Minibinder design against the Type 1 pili tip component

Target sequence: MRITQLLAEWEAQASDAVTLKEYLLRLPLYDAARVSALVEMFPGRTEQQIITELLTVALDELGEAMPYIQGTKVIGEDECGDPIYEDVGLTPRYGALTQKYLASYSKELKGNS

Starting binder sequence: SIKRELIEVIEELLDLLEERASAPESKHAFYYRIVSSILERFLEALKNGESDKEQYKDVRNRMRQLLFAMVEDGVDPEVDELMKALIRLIKEME

Folding the sequences together gives this model.
């Protein structure tokens, strides 16, 4: 029972599932140098961990940086009855495509598990 | 104070959003991550005394839009409740 409790904790502590798809990358020279420096500075992290953690932060900041661009069409009202306008910026399409691929990759993981 | 209440709601919401976004198939993980990113920056500004009325209005408007974007597909009730409380508290500050 004690080993099975440990196994359950490892499974529960898996942060972010990863895709079955592998990414083969050749980095720009300066980026590769910086990643290698960080690997040497922080030996508790693998090169893959450093790259993926940096990518996650960058993608989150990209999402924040995409402006809401107020369109002219009222699509609803808030709790106070004030109008909410369509976002004619990039966020709605980016969100829809992100959800599409998240669903697809999640399905692949369930099929292989 | 209103500011203290706002900070507490933001911190509670950030914890909830992190929990909800960690599921690989989370329906709204995209929106939860954006809300979290905005609120982390806002929380830092609040704690450092660097917030102003323009920032309050911007954050409130973005929170309204992001919450509404989630409603069509059904939003987690705890997230909905905390975001509505957040929006109300920001309005009192601006």

All structures and binding outcomes here are computed predictions, not measurements.

Trial 1. The changes are D58->F/F68->H, both in binder helix 3. D58 has no steady target contact, while F68 lies against target strand residues I75, G76 and I84. The pair is predicted to leave binding about as it is. F58 makes no steady contact either, and H68 covers the same patch as F68, so one flat ring seems able to stand in for another. The starting design remains the baseline.

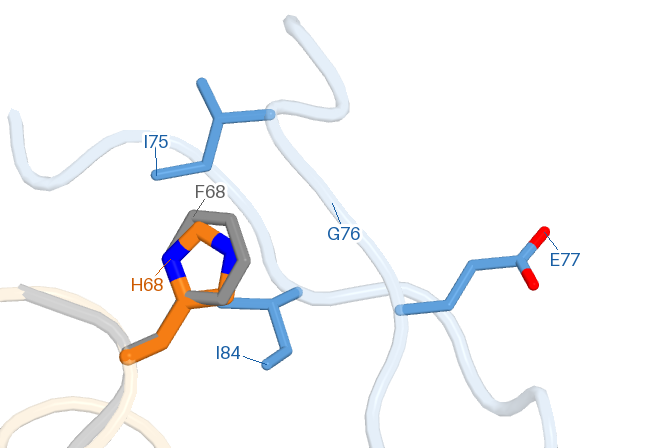
Binder F68->H beside target I75, G76, E77 and I84, with the old side chain in gray, the new one in orange and target residues in blue. The close-ups each come from a single predicted structure, whose polar contacts are dashed; the text counts only contacts that most of the models share.

Trial 2. In E25->G/R41->E, binder loop residue E25 touches target S106 and forms a salt bridge with target K110, and R41 in helix 2 bridges to target E64. The variant is predicted to bind less tightly than the baseline and is dropped. G25 loses its hold on the target, and E41 puts a negative charge beside E64. Lost attraction and new repulsion may both contribute.

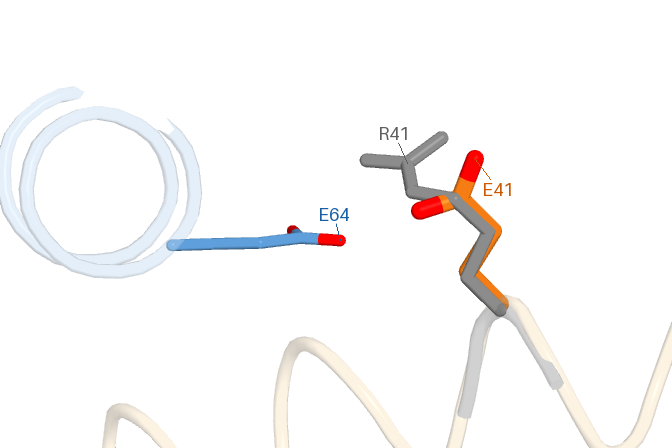
Binder R41->E beside target E64.

Trial 3. E25->Y/F30->Y replaces the binder's loop partner of target S106 and K110, along with the helix 2 ring resting on target helix residues T91, Y94, G95 and T98. Predicted affinity is far lower, and the baseline stays. The variant cannot be placed reliably, so its contacts are unknown. Tyrosine removes the charge at 25 and adds a hydroxyl that may be costly to bury at 30, but these effects are not separated.

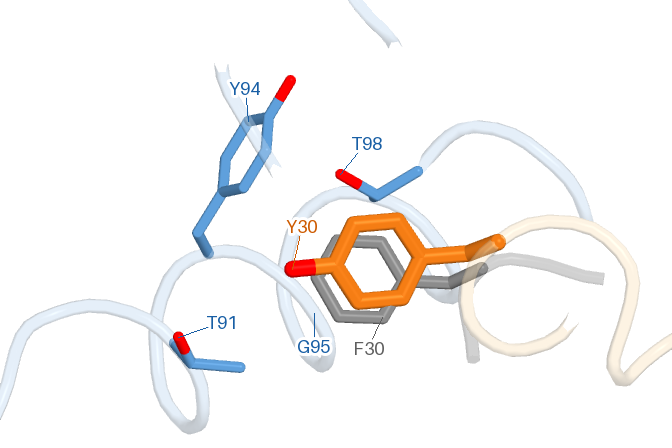
Binder F30->Y with target T91, Y94, G95 and T98.

Trial 4. R33->S/R64->M replaces two binder arginines. R33 in helix 2 pairs with target D60, and R64 in helix 3 pairs with target D78 and hydrogen-bonds to the backbone of target P83. In the prediction, the changes strongly disfavor binding and are discarded. No dependable binding mode emerges. Neither new side chain can form a salt bridge, which suggests that at least one arginine anchors the binder on this acidic surface.

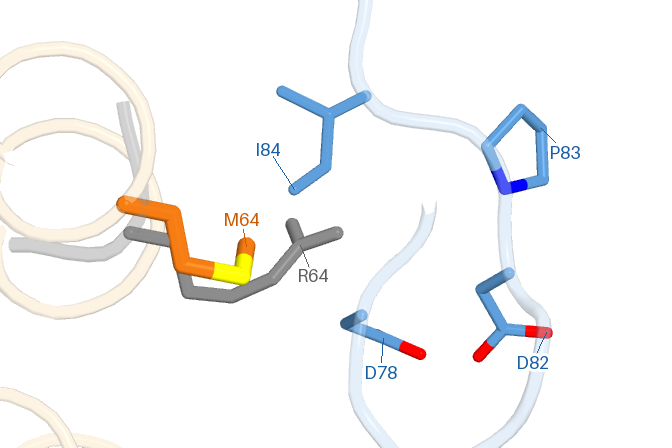
Binder R64->M with target D78, D82, P83 and I84.

Trial 5. Q65->V/F68->H alters binder helix 3, where Q65 leans on target loop residue Y68 and F68 covers target I75, G76 and I84. The changes strengthen predicted binding, and this variant becomes the baseline. V65 keeps the Y68 contact, while H68 touches I75 and I84 and hydrogen-bonds to the I75 backbone. Valine may suit the tyrosine ring better than a polar amide does. Histidine lacked that hydrogen bond in trial 1, so the gain may depend on the combination.

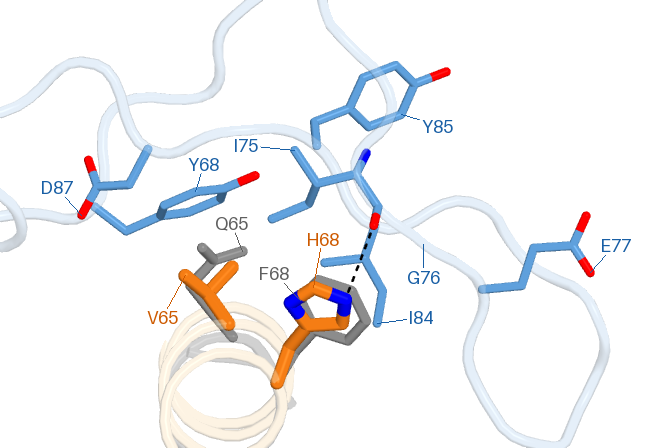
Binder Q65->V/F68->H with target Y68, I75, G76, E77, I84, Y85 and D87.

Trial 6. F30->L/I34->L falls in binder helix 2. F30 spans target T91, Y94, G95 and T98, and I34 sits over target G63. The modelled complex is less tight than the baseline, so neither change is kept. L30 no longer reaches T91, while L34 touches both G63 and E64. Binder R60 gains salt bridges to target D78 and D82, evidently without compensating. Leucine may cover the surface around G95 less well than a broad ring.

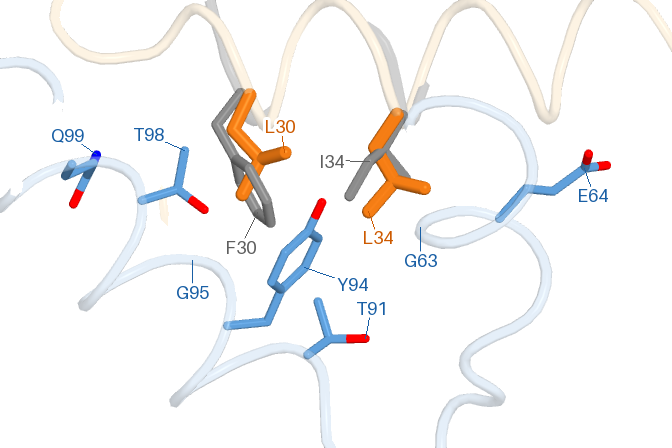
Binder F30->L/I34->L with target G63, E64, T91, Y94, G95, T98 and Q99.

Trial 7. F30->W/R41->K changes the binder ring on target T91, Y94, G95 and T98, and the arginine that touches and pairs with target E64. Predicted affinity is higher, making this the new baseline. W30 gives up Y94 but reaches Q99, and K41 preserves the salt bridge. Binder S37 loses E64, while binder R62 gains a bridge to it and a hydrogen bond to the target G63 backbone. The larger ring plausibly fills the space left by G95, which has no side chain, though the rearrangement around E64 may also help.

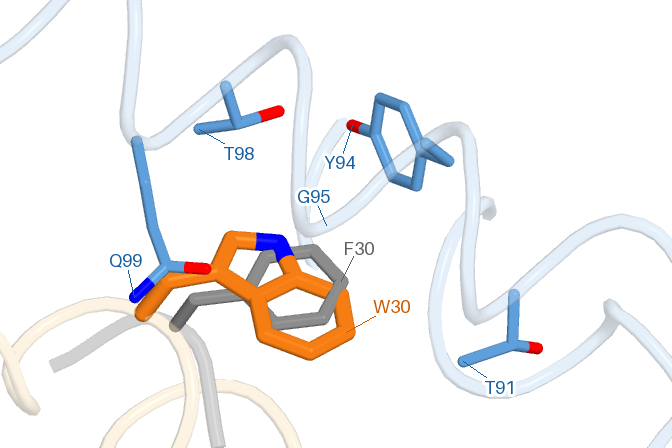
Binder F30->W with target T91, Y94, G95, T98 and Q99.

Trial 8. In P24->L/K41->Y, binder loop residue P24 has no steady target contact, and K41 lies along target E64 in a salt bridge. The pair is about neutral for predicted binding and is not adopted. L24 finds no lasting partner. Y41 still touches E64, but both its bridge and that of binder R62 are gone. A positive charge at 41 thus looks dispensable, perhaps because the ring's packing compensates.

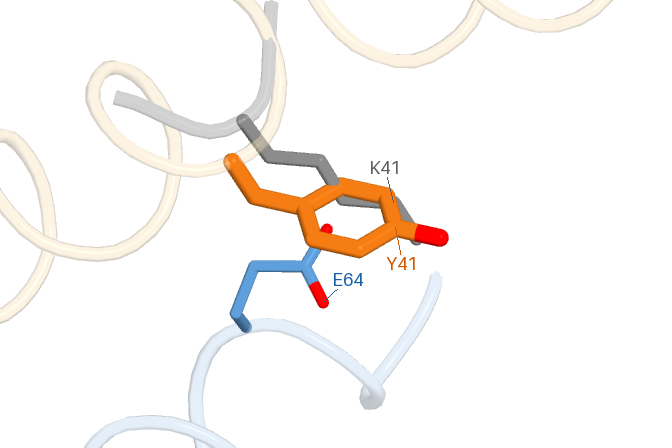
Binder K41->Y beside target E64.

Trial 9. V65->K/K91->E replaces the binder's helix 3 valine on target Y68 and a helix 4 lysine paired with target D82. The changes greatly weaken predicted binding, and the baseline stands. The model yields no trustworthy arrangement of the complex. E91 could repel D82, and K65 could force a long, charged side chain into a site that accepts a compact one.

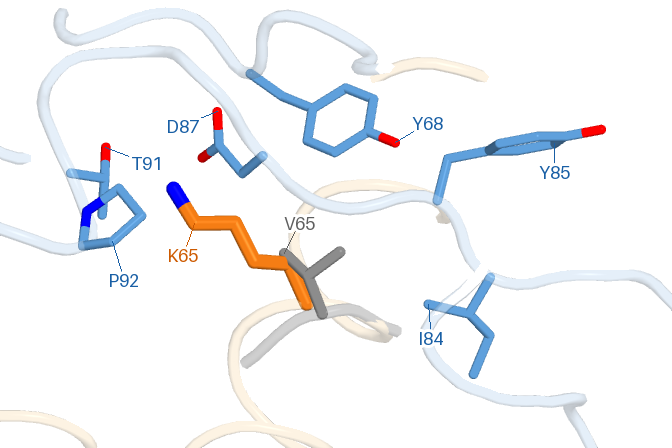
Binder V65->K, laid onto the earlier design's pose, with target Y68, I84, Y85, D87, T91 and P92.

Trial 10. A29->M/S37->A lies in binder helix 2, where A29 only grazes target L102 and S37 touches target D60. The variant is predicted to bind more tightly and becomes the baseline. M29 settles against L102, and A37 keeps the D60 contact. Binder W30 regains target Y94, while the backbone of binder K27 loses a hydrogen bond to target Q99. Added hydrophobic packing from methionine and alanine's preference for helices are both plausible reasons.

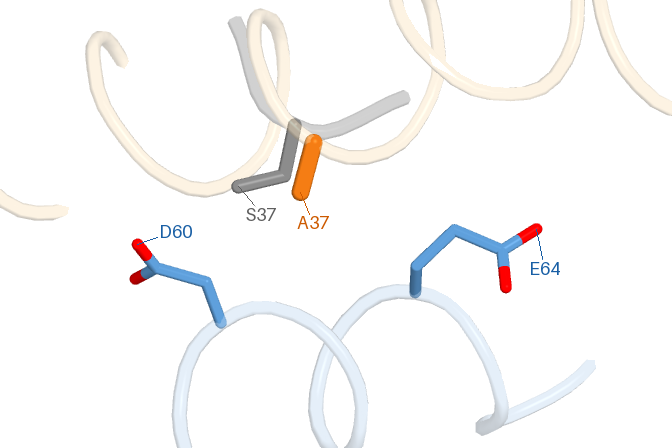
Binder S37->A with target D60 and E64.

Trial 11. In N61->G/K84->N, binder N61 in helix 3 rests on target Y68, and K84 in helix 4 lies against target E79. Predicted affinity is lower, so the baseline is retained. G61 hardly reaches Y68, while N84 keeps the E79 contact and adds a hydrogen bond. That bond may not repay the lost packing, the flexibility glycine brings to a helix, or the removal of positive charge near an acidic loop.

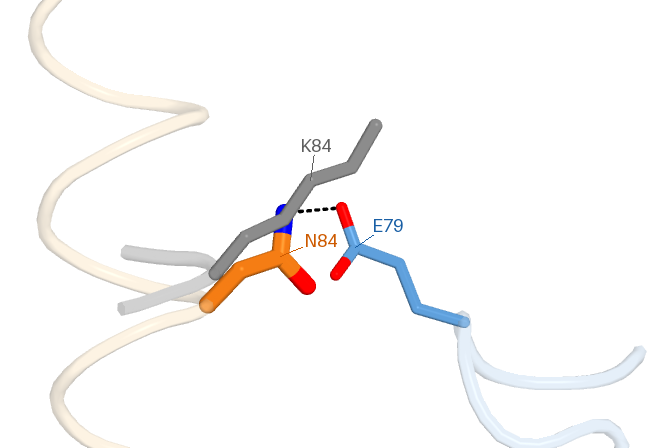
Binder K84->N beside target E79.

Trial 12. S22->Y/R62->Y changes binder S22 in helix 1, which brushes target S15, and R62 in helix 3. R62 hydrogen-bonds to the backbone of target E64 and M66, touches E64 and Y68, and forms a salt bridge with E64. The pair strongly disfavors predicted binding and is set aside. Its placement is too uncertain to read contacts from. Tyrosine probably cannot reproduce arginine's backbone bonds, although added bulk at 22 could also interfere.

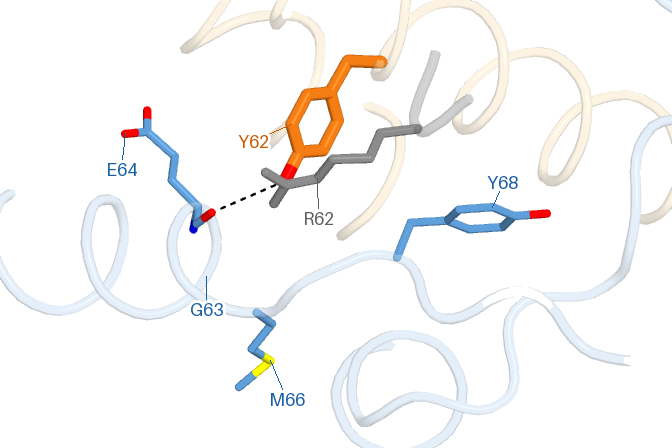
Binder R62->Y with target G63, E64, M66 and Y68.

Trial 13. In E25->N/D58->F, binder E25 touches target S106 and K110 and pairs with the latter, while D58 just skims target Y68. The changes weaken predicted binding and are not kept. N25 hydrogen-bonds to S106 but loses K110, F58 only brushes target P67 and Y68, and binder R62 loses its bridge to target E64. Since F58 was tolerated in trial 1, the missing charge at 25 is the likelier cause, though it is not isolated.

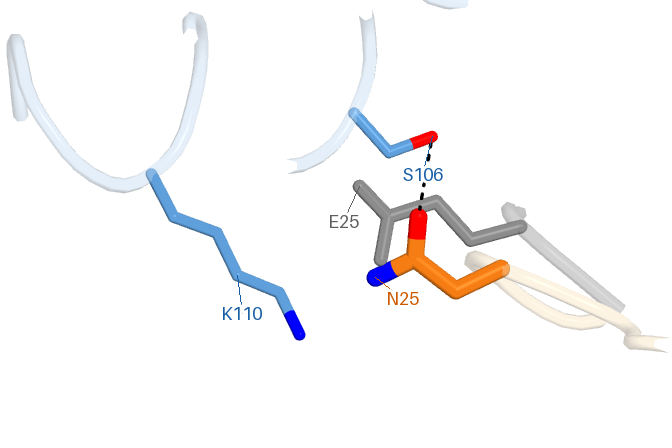
Binder E25->N with target S106 and K110.

Trial 14. R33->Q/R62->A removes the binder's salt-bridge partner for target D60 and the arginine that engages target E64, M66 and Y68. The complex is predicted to be far less tight, leaving the baseline in place. No reliable docking is found. Glutamine lacks the charge, and alanine has neither charge nor side-chain hydrogen-bond donors. The result agrees with trials 4 and 12 without showing which position matters more.

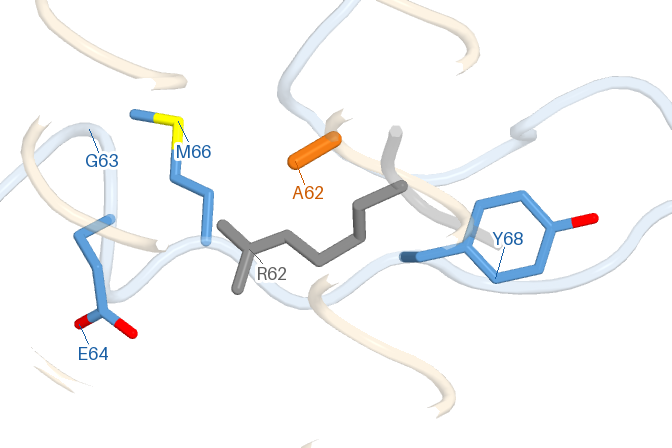
Binder R62->A, laid onto the earlier design's pose, with target G63, E64, M66 and Y68.

Trial 15. In I38->M/D58->G, binder I38 in helix 2 presses against target E64, and D58 is marginally in touch with target Y68. Predicted affinity is lower, and the variant is dropped. M38 only grazes E64, and G58 has no steady contact. Among other shifts, binder A37 moves from target D60 to E64, K41 stops packing against E64, and R62 loses its bridge. Branched isoleucine may help organize this cluster, and glycine may loosen helix 3.

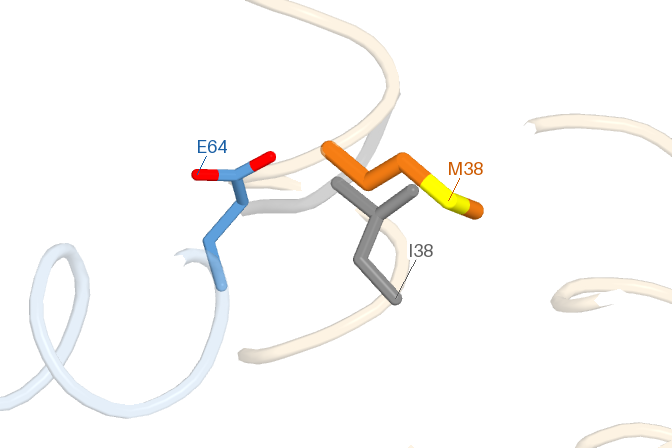
Binder I38->M beside target E64.

Trial 16. N61->W/R64->H alters binder helix 3. N61 touches target Y68, while R64 pairs with target D78, hydrogen-bonds to the backbone of D82 and P83, and rests on I84. The changes disfavor predicted binding and are not carried forward. W61 spreads over Y68, P83 and I84, but H64 merely touches D78 and I84, and binder E25 slips off target S106. Extra aromatic packing apparently does not replace arginine's polar network.

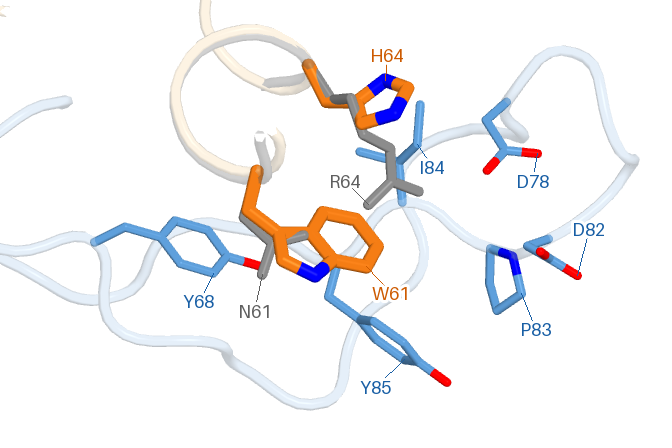
Binder N61->W/R64->H with target Y68, D78, D82, P83, I84 and Y85.

Trial 17. In R62->K/E92->K, binder R62 holds the backbone of target E64 and M66, pairs with E64 and touches Y68, while E92 in helix 4 has no steady contact. Predicted binding is about unchanged, and the baseline stays. K62 keeps the backbone hydrogen bonds and touches target P67 and Y68, but lacks the salt bridge. K92 finds no partner. The backbone bonds therefore seem to matter more than the bridge, consistent with trials 8, 12 and 14.

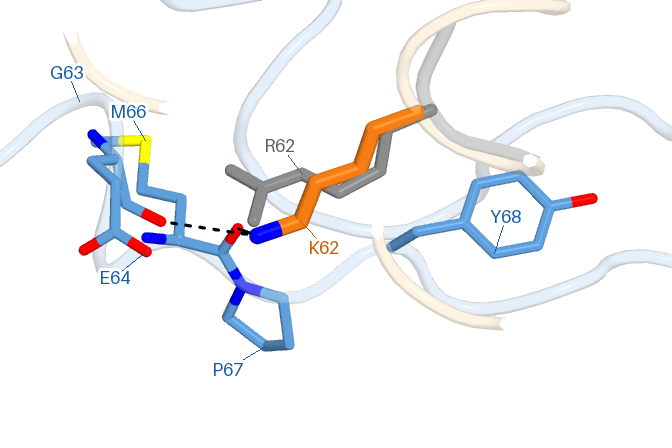
Binder R62->K with target G63, E64, M66, P67 and Y68.

Trial 18. W30->F/I38->T changes the binder ring covering target T91, Y94, G95, T98 and Q99, and the isoleucine against target E64. The variant is predicted to bind far less tightly and is discarded. F30 loses Q99, T38 has no steady contact, and the binder shifts on the target, with its E25, A37 and K41 no longer lying against target S106, D60 and E64, respectively. Earlier baselines accommodated F30, so the smaller, more polar threonine probably shares responsibility.

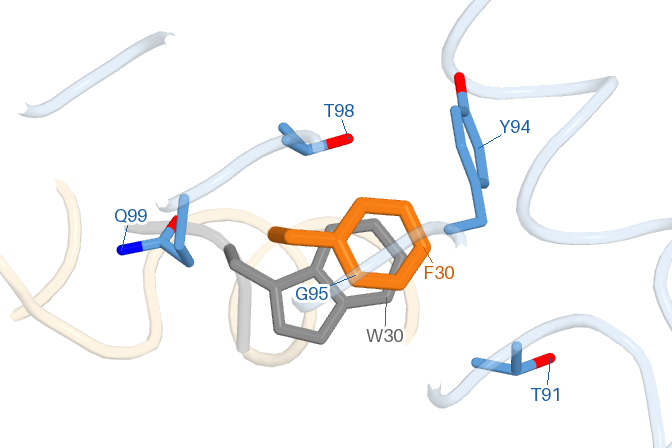
Binder W30->F with target T91, Y94, G95, T98 and Q99.

The best design overall comes from trial 10 and carries A29->M/F30->W/S37->A/R41->K/Q65->V/F68->H. It is predicted to bind far better than the start, with a confidently modelled interface.

Final binder sequence: SIKRELIEVIEELLDLLEERASAPESKHMWYYRIVSAILEKFLEALKNGESDKEQYKDVRNRMRVLLHAMVEDGVDPEVDELMKALIRLIKEME

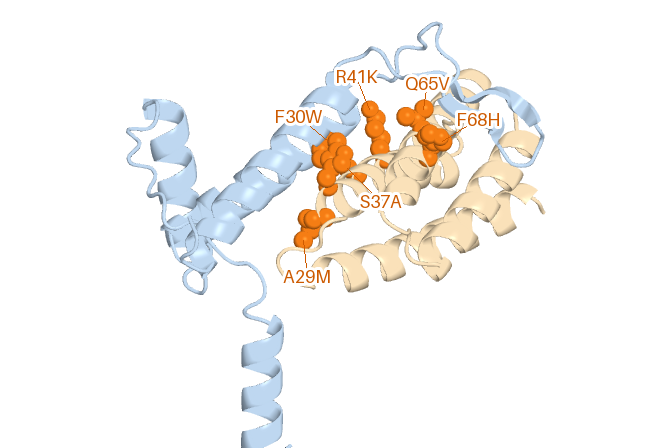
The whole final complex, with the target in pale blue, the binder in pale orange and side chains that differ from the start as orange spheres.

The predictions favor a binder that combines close packing with positive charge facing the target's acidic residues. Because every trial pairs two changes, the preferences at single positions are inferences.

On binder helix 2, they favor tryptophan at 30 over the target helix around G95, methionine at 29 against target L102, a small residue at 37, and isoleucines at 34 and 38 against target G63 and E64. On helix 3, they favor valine at 65 against target Y68 and histidine at 68, where it can bond to the target I75 backbone.

The likely polar anchors are binder R33 at target D60, binder R64 at target D78 and the nearby backbone, and arginine or lysine at binder 62 for the backbone of target E64 and M66. Binder R60, R88 and K91 add salt bridges to target D78, E79 and D82, respectively, while the acidic binder E25 meets target K110. Binder position 41 accepts arginine, lysine or tyrosine.

The predictions argue against acidic side chains facing target E64 or D82, neutral replacements for the charged anchors, glycine in helix 3, and smaller side chains at binder 30 and 38.